Target, a DUF6892 domain-containing protein from Amycolatopsis: MFRDFNFKLLVIDKLMYQDKLIQPRFQIAEVLHAKGATGDLWEYLDEQDLLYTVLDEARQYFTDLEFTPDQLAAVDELITDGGLDIYHQCSPFWDGEDDLFDITSLDDLALLPNLRVIHDIAGSIMAVPGAEDTLKARGIAVE

Starting design, a 64-residue minibinder: MTLEEKKAAVAEAMEQLSPEERARVIDAANRRRENGLTETEVQFFMMIYLKMMFGVEARGYARR

The predicted pose of the binder on its target:
């Protein structure tokens, strides 16, 4: 069980959107359209004051998503990047100007037995207090 | 802004990037196209990505 939702999102991005190992993929636009959102999604979300939130549909879906041991073992690398597909799926118009997807804990690293490298392009991992020591203790490279 | 105006603004902003940085923007944009975003949505995403990752603000970009 993942403790940090935003860390779980990195794992979901790797497995569902990058490697396509989890199918079918969740697509927020299809979910919203099925609920009757038509026309301009930006205006639809703006009118509800939801532009800069994790949408309930995505939060529920990804919170409930479970992984098999084989899926978790398949995570050999993670990438932090503000442009990850998972962020669009959670908040289609998220602009990176807030802390919505900030990671606060690396405790969930224990769930990924084969993780060897993190490409911390966004700096999200190294921003966590104690990250350098935690990654070193686990033998995980940061690039 | 029309789609063509967005494209032009993004292209101009991209000139401030190294070839490697431009490739990252293009790759991220292509992943969004593969996920079904319209070209208008992709150009808006590119404006966001430029500012978020490189501190480059395409003209006409506004947070709303």
């Amino acid at each position: 069980m993942f403790r940090d939702f935003n860390f779980k999102l990195l794992v979901i991005d790797k497995l569902m959107y990058q490697d396509k190992l989890i199918q079918p993929r969740f697509q927020i636009a299809e979910v919203l359209h099925a609920k009757g959102a038509t026309g301009d999604l930006w205006e639809y979300l703006d009118e509800q004051d939801l532009l800069y939130t994790v949408l309930d549909e995505a939060r529920q879906y990804f919170t409930d998503l479970e992984f098999t041991p084989d899926q978790l073992a398949a995570v050999d690398e993670l990438i932090t990047d503000g442009g990850l597909d998972i962020y669009h799926q959670c908040s289609p118009f998220w602009d990176g100007e807030d802390d919505l997807f900030d990671i606060t804990s690396l405790d969930d690293l224990a769930l990924l037995p084969n993780l060897r490298v993190i490409h911390d392009i966004a700096g999200s991992i190294m921003a966590v207090p104690g990250a350098e020591d935690t990654l070193k203790a686990r033998g995980i490279a940061v690039e | 802004m029309t789609l063509e105006e967005k494209k032009a603004a993004v292209a101009e902003a991209m000139e401030q990037l190294s070839p490697e940085e431009r490739a990252r923007v293009i790759d991220a944009a292509n992943r969004r196209r593969e996920n079904g975003l319209t070209e208008t949505e992709v150009q808006f995403f590119m404006m966001i990505y430029l500012k978020m990752m490189f501190g480059v603000e395409a003209r006409g970009y506004a947070r709303r």

The site was acidic and built largely from loops. The binder's second helix lay against target Asp85 and His88. Its third helix covered target Asp81 to Gly83 and Phe93 to Glu97, and its C-terminal tail reached target Trp42, Tyr52, Asp95 and Asp98.

All structures and binding effects described here were computed, not measured. Each variant was built on the reference, the best design up to that point, and compared with it.

## Variant 1: Arg64Tyr

With Arg64Tyr, predicted binding was essentially unchanged from the starting reference. At the binder's C-terminus, arginine and tyrosine both rested against target Trp42 and made a backbone hydrogen bond to target Tyr52. Neither contact requires a positive charge, which may explain the tolerance. Arg64 was retained.

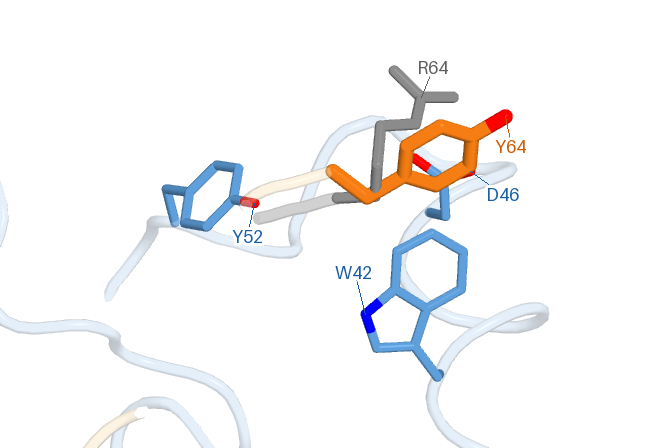
Arg64Tyr, with the old side chain in gray, the new one in orange, and target Trp42, Asp46 and Tyr52 in blue. Each close-up shows one of several predicted models, with close polar atoms joined by dashes; the text follows the consensus of the predictions, so the two can differ.

## Variant 2: Arg32Thr and Glu34Arg

Arg32Thr and Glu34Arg, placed in the reference's second helix, shifted predicted binding unfavorably. Binder Arg32 had formed a salt bridge with target Asp85, hydrogen bonded to the backbone of target Gly83 and Leu84, and leaned on target His88. Binder Glu34 had only grazed target Arg25.

The variant could not be placed reliably. Threonine probably lacked arginine's reach, and the new arginine may have repelled target Arg25, but the effects were not separated. Both substitutions were dropped.

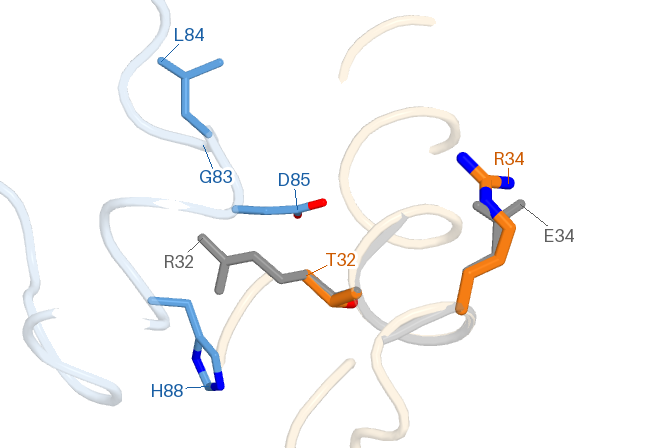
Arg32Thr and Glu34Arg, laid onto the earlier design's pose, with target Gly83, Leu84, Asp85 and His88.

## Variant 3: Phe45Val and Ile48Pro

Phe45Val with Ile48Pro: modelled binding deteriorated against the reference. In the binder's third helix, Phe45 had covered target Gly83 and Ile48 had met target Asp95. No dependable pose emerged for the variant. Valine offers less packing surface, and proline, lacking a backbone NH, tends to disrupt a helix, so either could have contributed. Neither was kept.

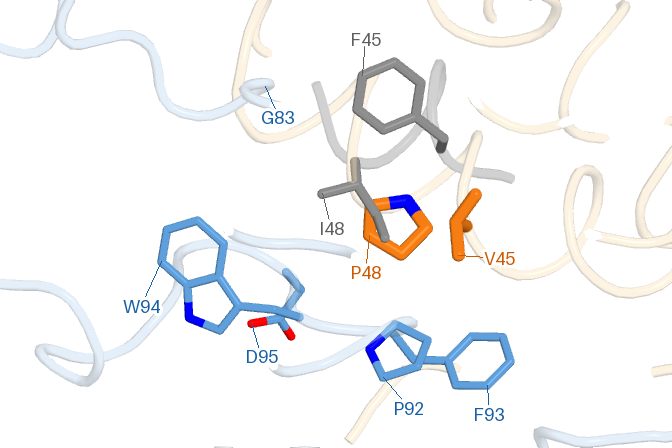
Phe45Val and Ile48Pro beside target Gly83 and Pro92 through Asp95.

## Variant 4: Tyr49Gln and Arg64Gln

Predicted binding by the variant carrying Tyr49Gln and Arg64Gln trailed that of the reference. Tyr49, in the binder's third helix, had hydrogen bonded to target Asp81 and lain against target Asp81 and Gly83, while binder Arg64 had rested on target Trp42. The new contacts were uncertain. Glutamine may have covered these surfaces less well at either position, and the pair was set aside.

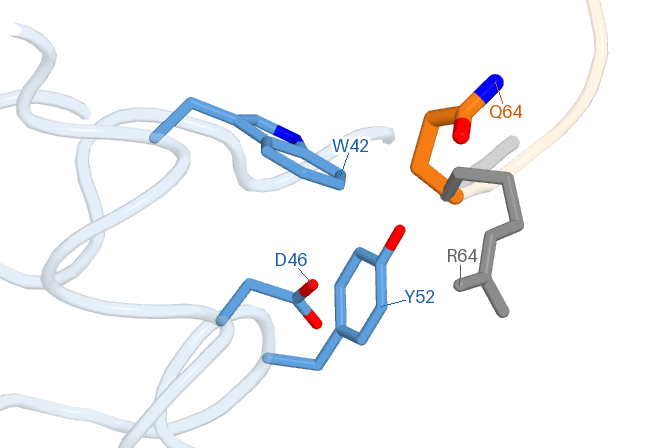
Arg64Gln near target Trp42, Asp46 and Tyr52.

## Variant 5: Arg63Tyr and Arg64Phe

For Arg63Tyr with Arg64Phe, computed binding deteriorated relative to the reference. Binder Arg63 had formed salt bridges with target Asp95 and Asp98 and touched target Tyr52 and Glu97; binder Arg64 had contacted target Trp42 and Tyr52. The variant gave no trustworthy pose. Replacing both arginines with bulky, uncharged rings plausibly made the tail a poorer match for this acidic patch. The reference stood.

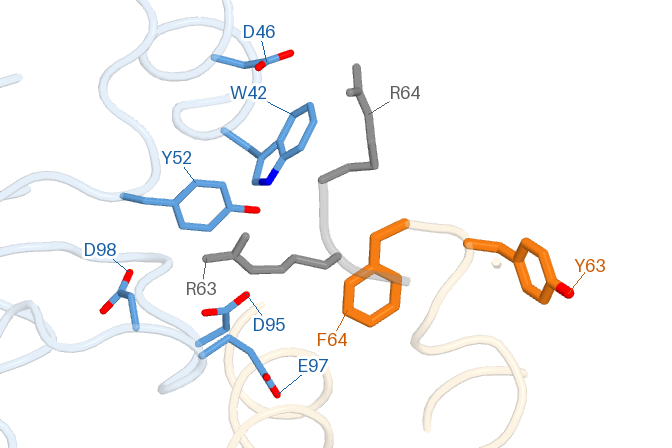
Arg63Tyr and Arg64Phe, superimposed on the earlier pose, with target Trp42, Tyr52, Asp95 and Asp98.

## Variant 6: Arg63Met

Arg63Met, placed in the reference, left predicted binding about where it was. Methionine kept the tail's contact with target Tyr52 but gave up the salt bridges. Elsewhere, binder Glu34 paired with target Arg25, binder Glu41 met target Leu41, and binder Arg64 moved its packing from target Trp42 to Tyr52, while binder Tyr49 lost its hydrogen bond to target Asp81. The gains may have offset the losses. Arg63 stayed, although its charge appeared dispensable.

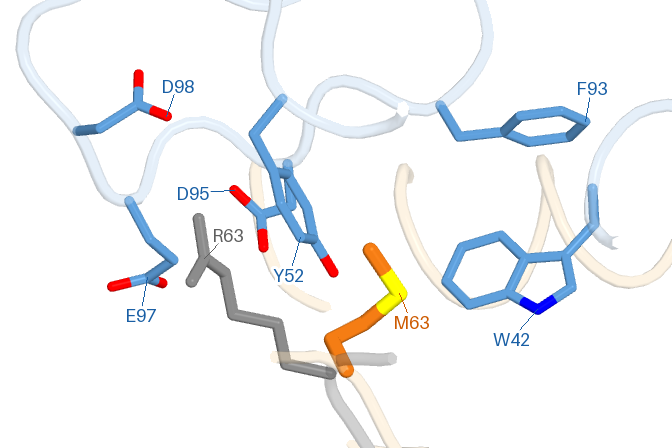
Arg63Met among target Tyr52, Asp95, Glu97 and Asp98.

## Variant 7: Arg24Lys

Arg24Lys: predicted binding improved over the reference. This second-helix arginine had only brushed target Asp81 and Ile121, and lysine made no lasting contact. In the binder's third helix, Glu41 gained packing against target Leu41 and Ile48 against target Phe93, while Tyr49 lost its hydrogen bond to target Asp81 and its contact with target Gly83. Contacts at position 24 itself did not explain the gain. This variant became the reference.

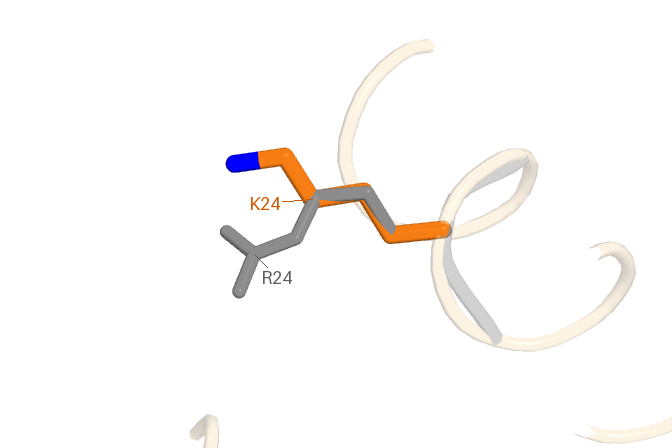
Arg24Lys, with the old binder laid onto the new pose and no target residue near enough to draw.

## Variant 8: Met52Leu and Phe54Tyr

Modelled binding with Met52Leu and Phe54Tyr fell short of the reference. Met52, in the binder's third helix, had nestled against target Gly82, Trp94 and Asp95. Leucine kept those neighbors and added target Gly96, and binder Tyr61 gained a hydrogen bond to target Asp95. Binder position 54 made no steady contact with either ring. The contacts did not account for the decline, and the pair was discarded.

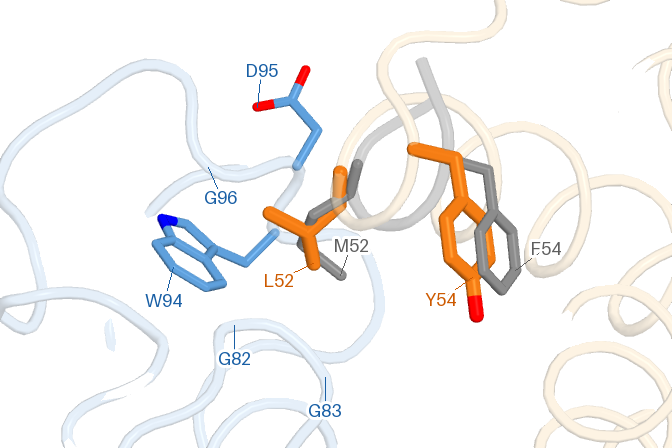
Met52Leu and Phe54Tyr with target Gly82, Gly83 and Trp94 through Gly96.

## Variant 9: Glu34Tyr and Met52Phe

With Glu34Tyr and Met52Phe, predicted binding deteriorated sharply relative to the reference. Binder Glu34 had been marginal, near target Arg25 and Gln27, whereas binder Met52 had sat against target Gly82, Trp94 and Asp95. A rigid phenyl ring may not have fitted where flexible methionine did, but without a reliable pose or separate tests, the cause stayed open. Neither substitution was kept.

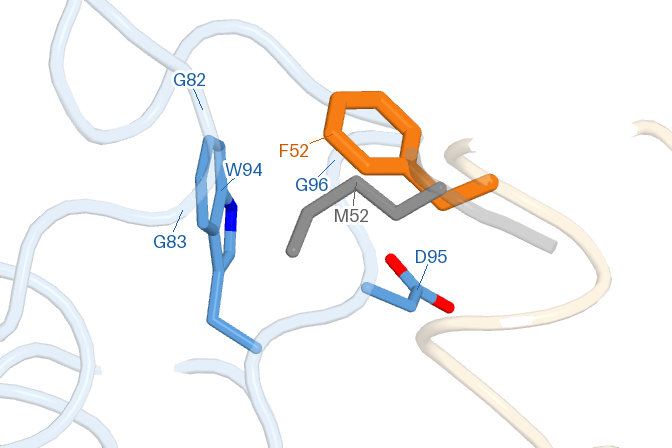
Met52Phe beside target Gly82, Trp94 and Asp95.

## Variant 10: Glu41Asp

Glu41Asp, placed in the reference, produced a large favorable shift in predicted binding. Early in the binder's third helix, glutamate had hydrogen bonded to the backbone of target Leu41 and packed against target Leu41 and Phe93. Aspartate preserved these contacts, added a hydrogen bond to the backbone of target Trp42, and touched target Asp40. Binder Thr38 and Thr40 also settled against target Asp40, with Thr38 forming a hydrogen bond.

Being one methylene shorter, aspartate probably drew the helix closer while presenting its carboxylate to the target's backbone NH groups. That apparently outweighed the like charge of target Asp40, which remained nearby. The substitution was carried forward.

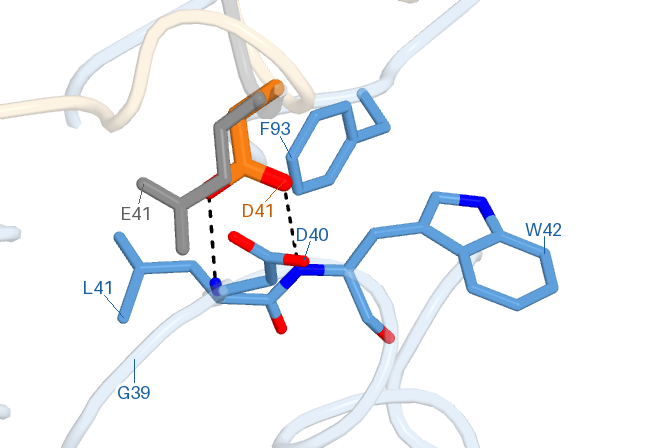
Binder Glu41Asp with target Asp40, Leu41, Trp42 and Phe93.

## Variant 11: Asn35Leu and Thr40His

Asn35Leu with Thr40His: computed binding weakened versus the reference. Asn35, in the binder's second helix, had loosely bordered a mostly polar patch including target Gln27, His88 and Gln89; leucine lay against target Gln27. Histidine, like threonine before it, contacted target Asp40. A hydrophobic group in polar surroundings or added bulk at the start of the third helix could have been costly, though the contacts showed no clear cause. Both were dropped.

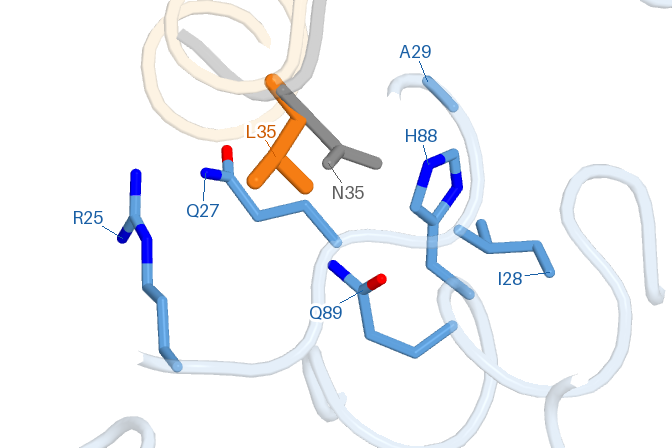
Asn35Leu near target Arg25, Gln27, His88 and Gln89.

## Variant 12: Asp41Arg

Predicted binding by the Asp41Arg variant trailed far behind that of the reference. Binder Asp41 had hydrogen bonded to the backbone of target Leu41 and Trp42, and with arginine no convincing pose was found. Although a positive charge might seem suited to target Asp40, arginine is long and cannot accept hydrogen bonds from backbone NH groups. Fit to the backbone seemed to matter more than charge pairing. Asp41 was retained.

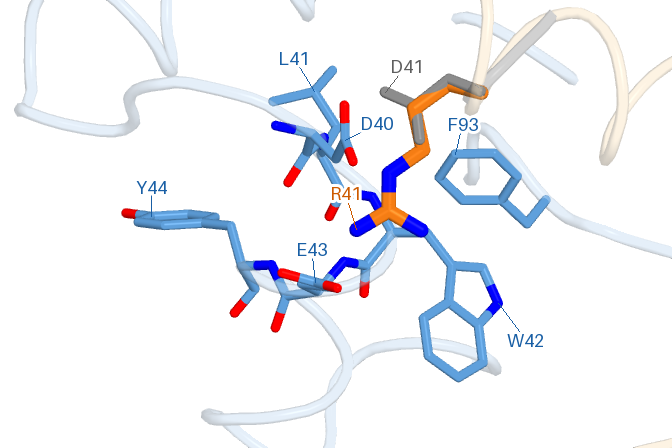
Binder Asp41Arg, laid onto the earlier pose, with target Asp40 through Tyr44 and Phe93.

## Variant 13: Arg32Gln and Phe44Ile

For Arg32Gln with Phe44Ile, modelled binding improved relative to the reference. Glutamine gave up arginine's salt bridge to target Asp85 and hydrogen bond to target His88, only skimming both. Isoleucine, in the third helix, kept phenylalanine's contacts with target Trp42 and Phe93.

Binder Asn35 gained a hydrogen bond to target Arg25, binder Phe45 met target His88, and binder Met53 met target Gly83. Binder Leu37 left target His88, and binder Arg64 stopped packing against target Asp46. The smaller side chains may have let the helices seat better, though neither could be credited alone. Both entered the reference.

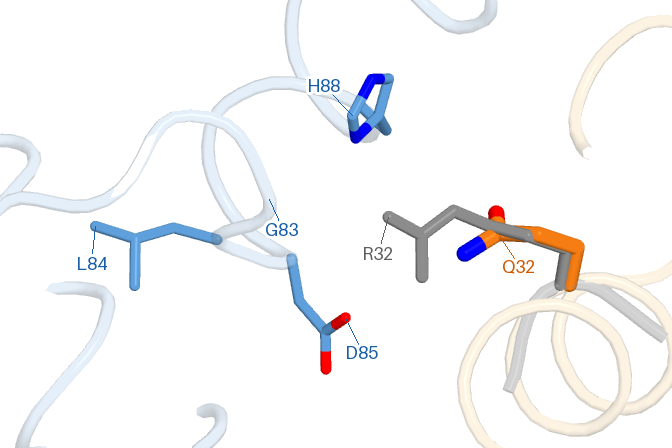
Arg32Gln beside target Gly83, Leu84, Asp85 and His88.

## Variant 14: Arg64Lys

Arg64Lys, introduced into the reference, made little difference to predicted binding. Lysine preserved the terminal salt bridge to target Asp46, the packing against target Trp42 and Leu51, and the backbone hydrogen bond to target Tyr52. One long, positive side chain apparently served as well as the other. Arg64 remained.

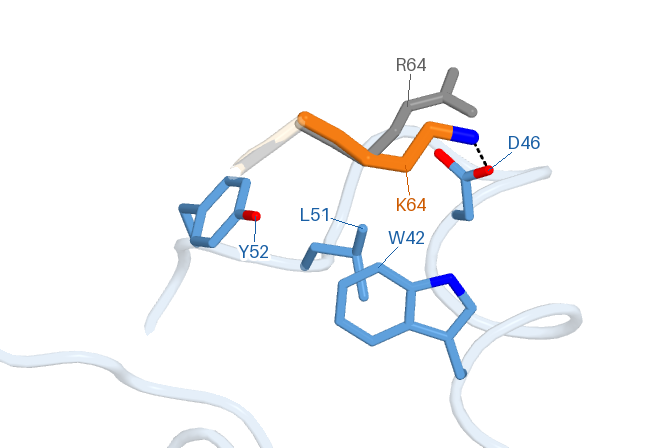
Arg64Lys with target Trp42, Asp46, Leu51 and Tyr52.

## Variant 15: Ala62Pro and Arg63His

Ala62Pro with Arg63His: predicted binding improved over the reference. Proline lay against target Trp42, where alanine had made no stable contact. Histidine disengaged from the target, and binder Arg64 took over the salt bridges to target Asp95 and Asp98 previously made by binder Arg63. In doing so, it left target Asp46 and Leu51 and lost its backbone hydrogen bond to target Tyr52.

Proline packs well on aromatic rings and restricts the backbone, so it may have steadied the rearranged tail, but it was not tested alone. Both substitutions were carried forward.

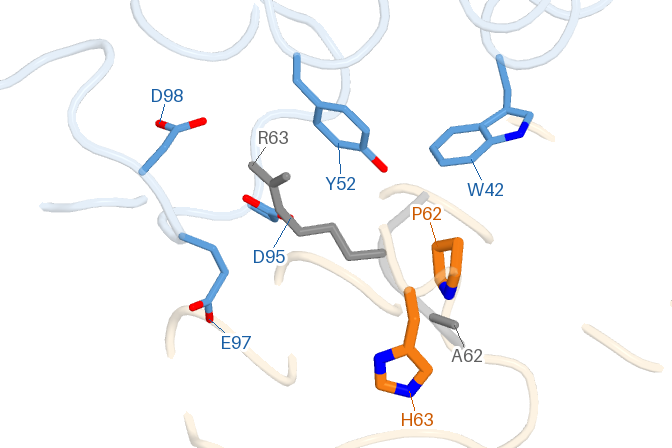
Ala62Pro and Arg63His with target Trp42, Tyr52, Asp95, Glu97 and Asp98.

## Variant 16: Met52Thr and Arg64Tyr

Computed binding with Met52Thr and Arg64Tyr fell far below that of the reference. Threonine still touched target Gly82 and hydrogen bonded to the backbone of target Asp95, but lost methionine's packing along target Trp94 to Gly96. Binder Met53 also left target Gly83. Tyrosine forfeited the salt bridges to target Asp95 and Asp98 and scarcely reached target Trp42.

Arg64Tyr had been tolerated in variant 1, when binder Arg63 held those aspartates. Here the lost charge, the shorter side chain at position 52, or both could have been responsible. The reference stood.

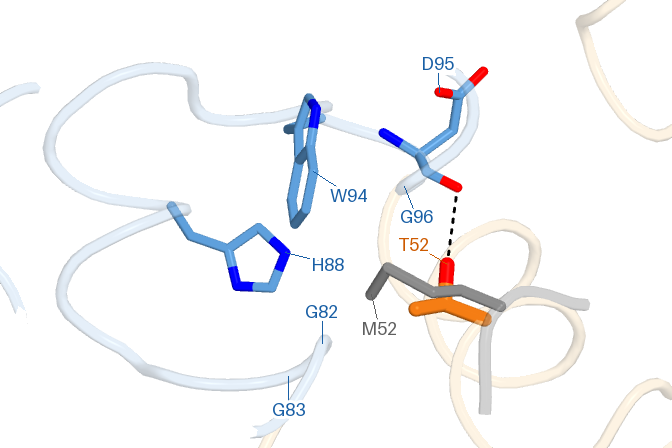
Met52Thr near target Gly82, Gly83 and Trp94 through Gly96.

## Variant 17: Met52Gln

With Met52Gln, predicted binding held steady relative to the reference. Glutamine lost the contact with target Trp94 but stayed against target Asp95 and Gly96 and hydrogen bonded to the backbone of target Gly82. Binder Leu37 also reached target Phe93. Glutamine's similar length and flexibility probably let it stand in for methionine beside exposed backbone. Met52 was retained.

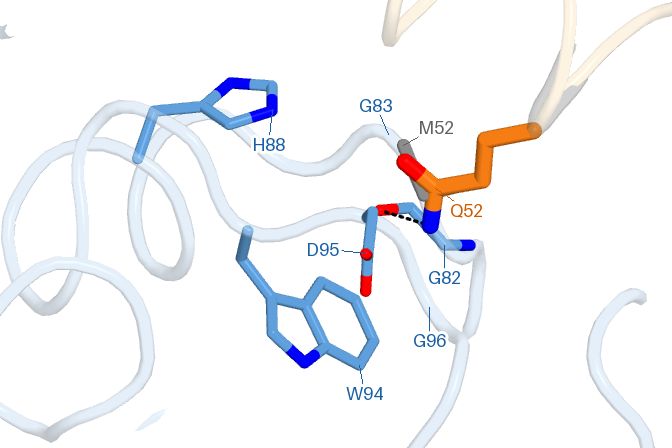
Met52Gln with target Gly82, Trp94, Asp95 and Gly96.

## The resulting design

Variant 15 was the best overall, with predicted binding far better than that of the starting design. It carried Arg24Lys, Arg32Gln, Glu41Asp, Phe44Ile, Ala62Pro and Arg63His, and its interface was modelled with confidence.

Final sequence: MTLEEKKAAVAEAMEQLSPEERAKVIDAANRQRENGLTETDVQIFMMIYLKMMFGVEARGYPHR

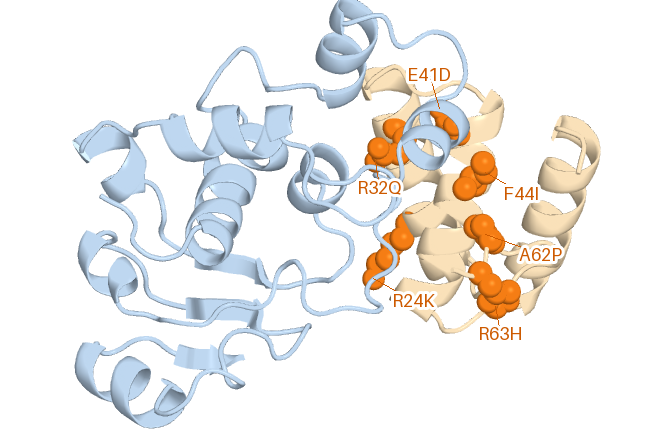
The whole final complex, with the target in pale blue, the binder in pale orange, and side chains that differ from the start as orange spheres.

## What the predictions favored

The clearest preference was for aspartate at binder position 41, a short hydrogen-bond acceptor facing the backbone of target Leu41 and Trp42, supported by binder Thr38 and Thr40 against target Asp40. Further along the third helix, hydrophobic Ile44, Phe45, Ile48 and Met53 covered target Trp42, Phe93, His88 and Gly83. Binder position 52 appeared to suit a long, flexible side chain, either methionine or glutamine. Leucine, phenylalanine and threonine there all fared worse, though each came with a second substitution.

In the tail, the favored arrangement put Pro62 on target Trp42 and Arg64 on target Asp95 and Asp98. The second helix supplied polar contacts, from Arg31 to target Asp85 and from Asn35 to target Arg25 and Gln89. Lysine was preferred to arginine at binder position 24, for unclear reasons.

The predictions argued strongly against arginine at binder position 41. Paired substitutions also cautioned against proline within the third helix and against removing both terminal positive charges. Despite the site's acidity, individual salt bridges could be given up without predicted loss, and close fit to the target's backbone and aromatic residues seemed the better guide.